Mutational analysis of a minibinder against a 2OG-Fe dioxygenase family protein

The binder covers a surface of strands, loops and a helical segment on its target, a 2OG-Fe dioxygenase family protein from Actinomycetes. Aliphatic, aromatic and proline residues make up much of this surface, alongside polar and charged groups. All structures and binding outcomes described here are computed, not measured.

Target sequence: MWRAVQEEPVKETSTVHDRPPPAADDVTNALRRQGYARYRTADLGIHPAAHNGDLGQIDDAFAGLPPDPYAPHTNRYRRYSHAVYLPWTGQLSFTPGAPDATYGSVTEYWQDDHNPEYPDMRRQLPDIPAALRSNALLLGLIHADLAQAMWLEDLHRAPVYVGVHLLKLAVHNRADTAVSSPDCLHQDGGSHATFTFAHLVGCANIRGGENTIATPDSAGRQPDDLPHGAVHARFTLTEPLDGYAVHDHRVSHHVAPVHLGEGPGPGERRILIIGVAPFGPRL

Starting 91-residue minibinder: MDEKLEKIYKELLEEYDVDPEKLKRALISMDYTFNEIKEVTGLTKEELEYWLDNYIYELEKLREKSEEKEFFDKLIEKLKEFFEKLVEEYE

The two are predicted to dock like this:
């Protein structure tokens, strides 16, 4: 769901591509059928050209991302906020952050896969910039992502947490490595109703960052060590708003470490992550 | 944590051999989450009722997969009582 030119108002049908963008139903059908999907922004029915300023606003927020206080040696930078979606009305409401002396505002985030809902185990992460909460591209991506998961009945019967992550991997020297998650295939420990959507905001001067999607049994292993037939997909996101989705319990996934490329300047990989899970018991 | 939930926590620990920290985390998380969602969304009484019914349904699914079915039966019984009071007092 994208293209180099973000201009797709009602006249998108006149845009020329090597192939027509697939309909949102194709992405939904793939996610439902196999537990993952790859896509461009246009695949989700969003007009990239109508959102050039909005994409710029989102991208500008990555410059000010603080280091991840939970993972200080990974060259990872992040902000996080979440919203509540009511599937029966379509309302989306961001939760207010809590005041914080260092960051101004923080939101609690669960990162442990065994009990992400336990308040004593929660992390407090700096909020996304308040202006992004009304950014039309961000809101459009959230709704498009929700629509891709709503075939699952569990998401119709409860309020849905929508997590919004700004995640940057940044490297400055050839010896630097930036790591987004465990450097192996893994699952995020969500329920059978947990989905994760990734949207590339931009990248510059990097090597690595290849995505691998594999069977759940592959968790804990390296992509190159997997048996024949365990790998579902390997790809690298390269164009703005290229993305993918995973149904957490049905696959495992990995992002290869990021290293500095051959070009001038620092290397960066800037990803918007939208997490979707219904509220429910976690015993 | 709500005083009624604290009582449920203690009663279940007296009757069943379950992980105390796991049970405590679950009840605290539930209480916190319900309050956050009420504040943020302004649920109607009917929406709250619908959601709490679904919460019980999801517990029943966990019960079916569990080896500790009697524990889940009691937990569900206690939480239904708690939810009925919560809805009755809502607004």

Binder helix 2 initially lies against target Val84, Thr95 and Phe279, while helix 3 covers target Trp88, Arg157, Pro159 and Pro281. Each variant derives from the best design so far, called the parent. Residues belong to the binder unless marked as the target's.

Mutating Ile37 to Val, Leu43 to Ile, Tyr50 to Phe and Tyr55 to Phe is predicted to be beneficial, and this variant becomes the parent. Val37 still meets target Val84, Pro159 and Phe279, and both phenylalanines keep the tyrosines' partners, suggesting that this packing needs no hydroxyl. Ile43 loses the contact with target Leu86, while Glu36 gains a hydrogen bond to target Thr95 and contact with target Val84. No single mutation can be credited.

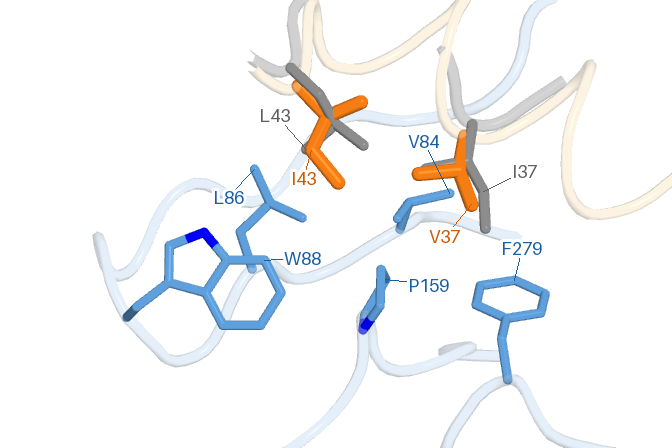
Ile37 to Val and Leu43 to Ile, with old side chains gray, new ones orange, and target residues, including Val84, Leu86 and Phe279, blue. Here and below, any dashes link polar atoms that lie close in one sampled model; some don't hold up in repeat predictions, and the text doesn't count them.

The variant with Glu47 to Arg, Phe50 to Leu, Leu59 to Glu and Lys61 to Ala scores below the parent. Arg47 still touches target Trp88 but lacks the carboxylate that accepted its hydrogen bond. Leu50 reaches neither Trp88 nor Arg157 of the target, and Ala61 gives up a salt bridge to target Asp154. The binder also shifts, with position 59 moving from target Pro281 to target Leu283.

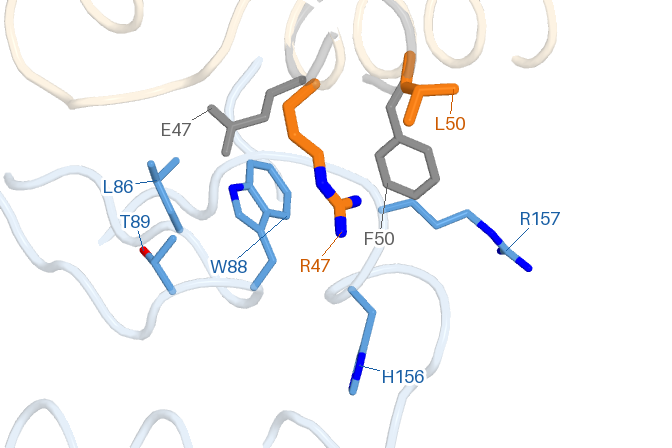
Glu47 to Arg and Phe50 to Leu near target Trp88 and Arg157.

Combining Ile28 to Trp, Val37 to Met, Trp51 to Ile and Asn54 to Asp is predicted to be deleterious. Positions 37 and 51 both lose target Phe279, including the tryptophan's hydrogen bond to its backbone, and position 28 loses target Trp110. Asp54 trades a hydrogen bond to the backbone of target Arg157 for a salt bridge with that residue, which apparently does not compensate.

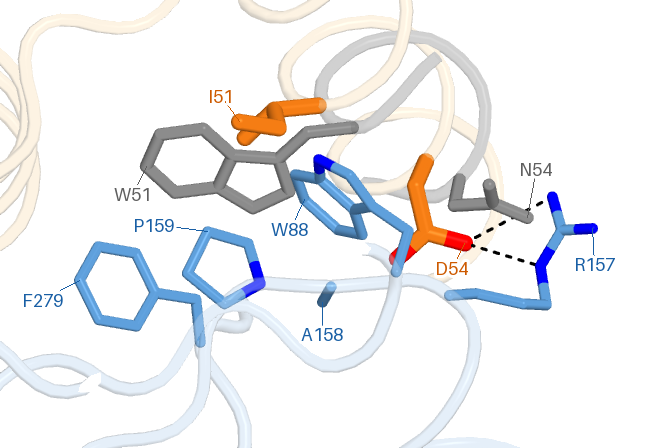
Trp51 to Ile and Asn54 to Asp beside target Arg157, Pro159 and Phe279.

With Lys22 to Leu, Arg25 to Lys, Glu36 to Asp and Glu47 to Asp, the design is expected to be a much weaker binder. Asp36 hydrogen bonds to the target's Tyr161 instead of its His82 and Thr95, and Asp47 loses the bond to target Trp88. Both acids keep their charge, so reach probably matters. Leu22 also only grazes target Leu283, against which the lysine rested.

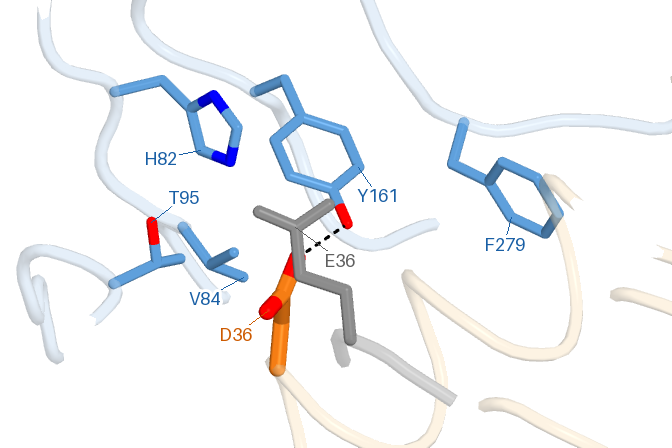
Glu36 to Asp among target His82, Thr95 and Tyr161.

A variant carrying Ala26 to Pro, Val40 to Glu, Ile43 to Ala and Tyr57 to Arg ranks far worse. It cannot be placed reliably on the target, so its contacts are unknown. Proline may distort helix 2 where Ala26 meets target Leu283, and glutamate brings a charge where Val40 fits against target Ser93 and Thr95.

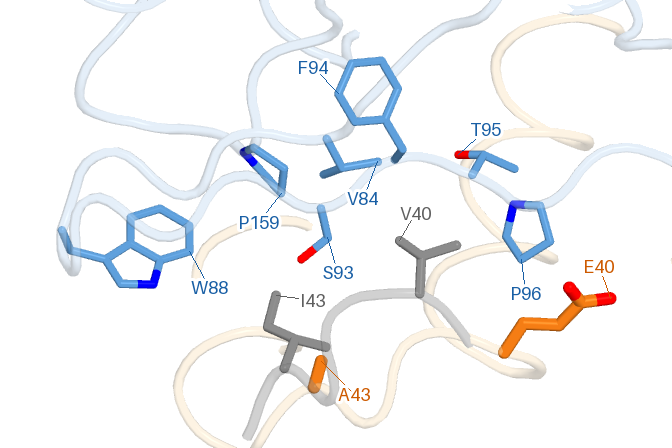
Val40 to Glu and Ile43 to Ala, overlaid on the parent's pose near target Val84, Ser93 and Thr95.

Changing Thr33 to Leu, Glu36 to Lys, Glu47 to Ala and Trp51 to Phe is predicted to be strongly deleterious. No dependable binding mode emerges. The mutations remove the groups that hydrogen bond to target His82, Thr95, Trp88 and Phe279 in the parent, which is a plausible cause.

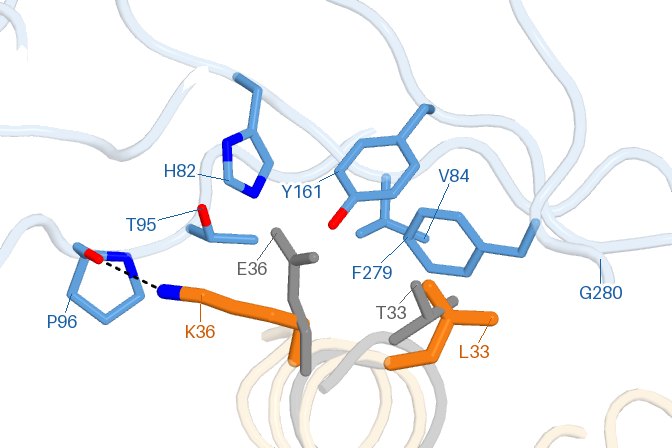
Glu36 to Lys and Thr33 to Leu with target His82, Thr95 and Phe279.

The combination of Arg25 to Thr, Phe55 to Tyr, Glu58 to Lys and Lys61 to Met is predicted to be neutral, and the parent is retained. Lys58 replaces a like-charge pairing with target Asp154 by a salt bridge, but Lys61's bridge to that residue and Arg25's to target Asp120 disappear. These effects may cancel. Tyr55 keeps the phenylalanine's contacts.

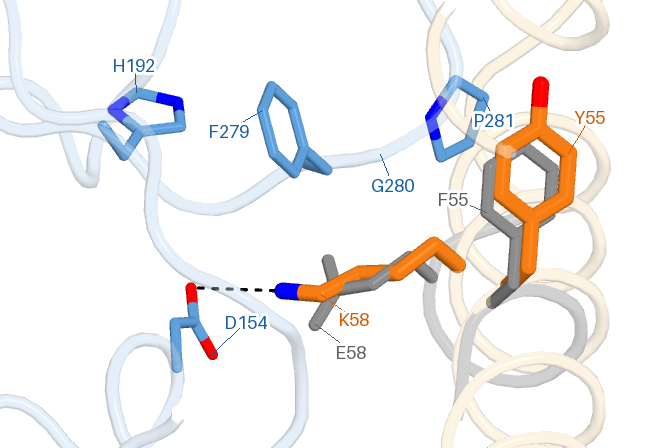
Glu58 to Lys and Phe55 to Tyr near target Asp154, Gly280 and Pro281.

The variant with Asn54 to Ala, Leu59 to Met and Leu75 to Arg scores far below the parent. Alanine lacks the amide that bonded to the backbone of target Arg157, and Met59 leaves target Pro281. Trp51 and Phe55 also lose packing against target Phe279 and Gly280, respectively, suggesting that helix 3 sits less snugly. Arg75, which has no lasting target contact, might disturb the binder's own fold.

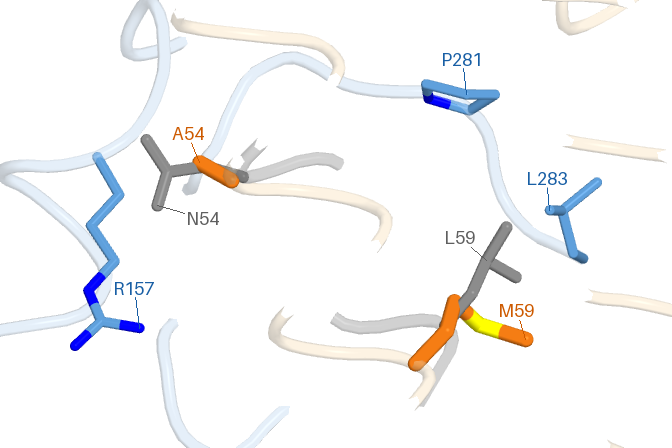
Asn54 to Ala and Leu59 to Met beside target Arg157, Pro281 and Leu283.

Introducing Ala26 to Pro, Ser29 to Met and Glu47 to Gln is expected to give a much weaker binder. Its position on the target is uncertain. Both Pro26 variants fare this way, consistent with a disrupted helix, although added bulk beside target Trp110 or an altered partner for target Trp88 could contribute.

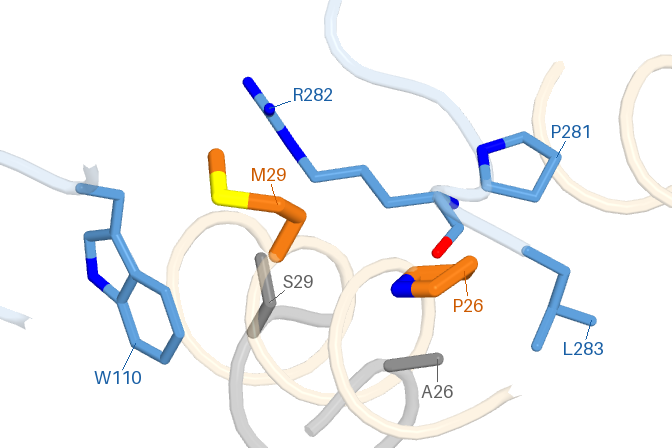
Ser29 to Met and Ala26 to Pro, overlaid on the parent's pose near target Trp110 and Leu283.

With Lys22 to Glu, Glu47 to Leu and Leu75 to Asp, the design ranks far worse. The modelled complex is too uncertain to assign contacts. A leucine side chain cannot hydrogen bond to target Trp88, and the new acids may be poorly suited to sites near the nonpolar side chain of target Leu283.

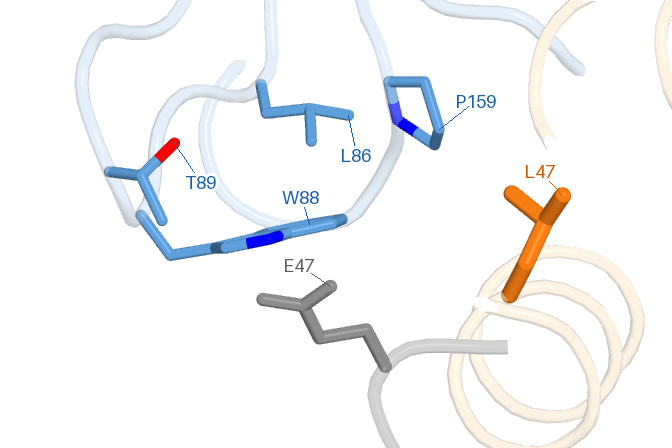
Glu47 to Leu, overlaid on the parent's pose near target Leu86 and Trp88.

The variant with Thr33 to Asp, Glu58 to Asp and Leu62 to Met scores above the parent and replaces it. Asp33 stays against target Phe279 and adds a salt bridge to target Arg282. Asp58 pairs with target Arg157, although it remains near the like-charged target Asp154. Met62 keeps target Pro281 and also reaches target Leu283. Adding interactions while preserving these residues' packing probably explains the gain, but their contributions are not separated.

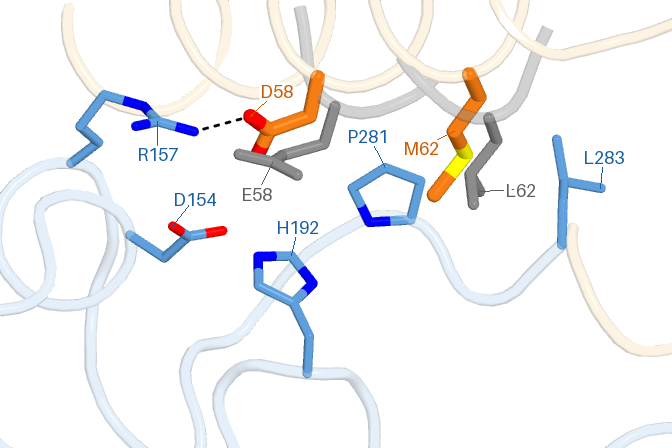
Glu58 to Asp and Leu62 to Met with target Asp154, Arg157, Pro281 and Leu283.

Mutating Ser29 to Phe, Tyr32 to Val and Glu36 to His is predicted to be neutral, so the parent stands. Phe29 gains packing against target Pro116 and Arg282, perhaps offsetting the loss of Tyr32's hydrogen bond to target Glu108 and contact with target Trp110. His36 still bonds to target Thr95 and now rests against target His82.

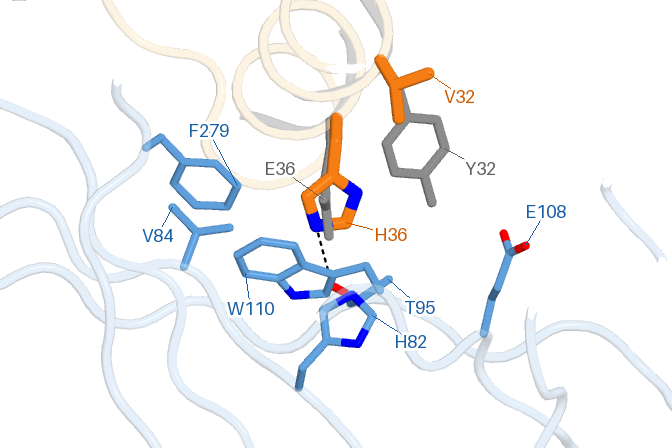
Glu36 to His and Tyr32 to Val among target His82, Thr95, Glu108 and Trp110.

Together, Asp19 to Ala, Asn54 to Ser, Leu59 to His and Lys61 to Pro are predicted to be strongly deleterious. The variant has no trustworthy placement. Lys61 makes no persistent target contact in this parent, so proline may act by breaking helix 3. The contacts of Asn54 with target Arg157 and Leu59 with target Pro281 are also at risk.

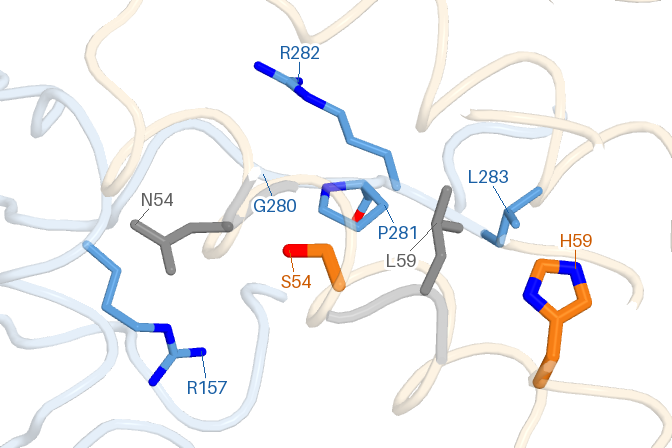
Asn54 to Ser and Leu59 to His, overlaid on the parent's pose near target Arg157 and Pro281.

A variant carrying Lys22 to Arg, Val40 to His, Ile43 to Tyr and Trp51 to Tyr scores far below the parent. Tyr51 preserves the tryptophan's packing but not its bond to the backbone of target Phe279. His40 only brushes target Ser93 and Thr95, and positions 37 and 40 both lose target Val84. These losses seem to outweigh broader packing by Tyr43 and new hydrogen bonds from Arg22, Ser29 and Asp33.

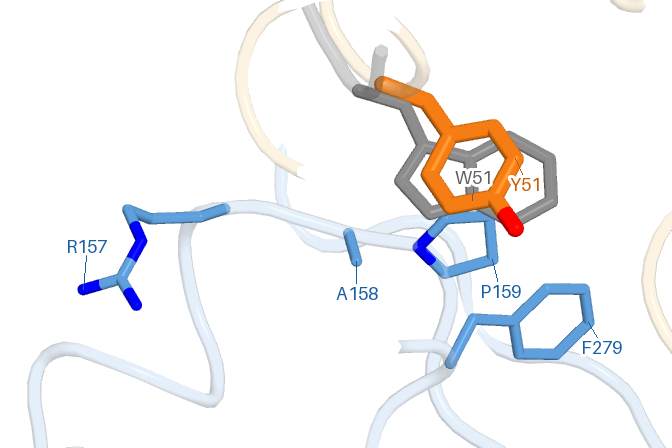
Trp51 to Tyr beside target Ala158, Pro159 and Phe279.

The best design combines Ile37 to Val, Leu43 to Ile, Tyr50 to Phe and Tyr55 to Phe with Thr33 to Asp, Glu58 to Asp and Leu62 to Met. It ranks far better than the starting design, and its interface is predicted with confidence.

Final sequence: MDEKLEKIYKELLEEYDVDPEKLKRALISMDYDFNEVKEVTGITKEELEFWLDNFIYDLEKMREKSEEKEFFDKLIEKLKEFFEKLVEEYE

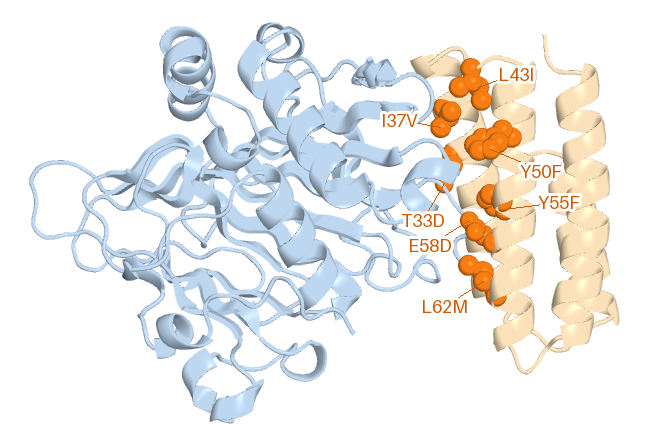
The final complex, with the target pale blue, the binder pale orange and side chains that differ from the start as orange spheres.

Because mutations come in groups, preferences at single positions are inferences. The predictions favor compact nonpolar side chains at binder positions 37 and 40 over target Val84, and tryptophan at 51 to both cover and hydrogen bond to target Phe279. They favor an aromatic ring at 50 against target Trp88 and Arg157, and Phe55, Leu59 and Met62 around target Pro281. The preferred polar contacts are Glu47 with target Trp88, Asn54 with the backbone of target Arg157, and glutamate, or possibly histidine, at 36 with target His82 and Thr95. Aspartates at 33 and 58 suit target Arg282 and Arg157, although lysine at 58 can pair with target Asp154 instead. The predictions disfavor prolines within helices 2 and 3, shorter acids at 36 and 47, larger polar residues at 40, and loss of the hydrogen bonds from positions 47, 51 and 54.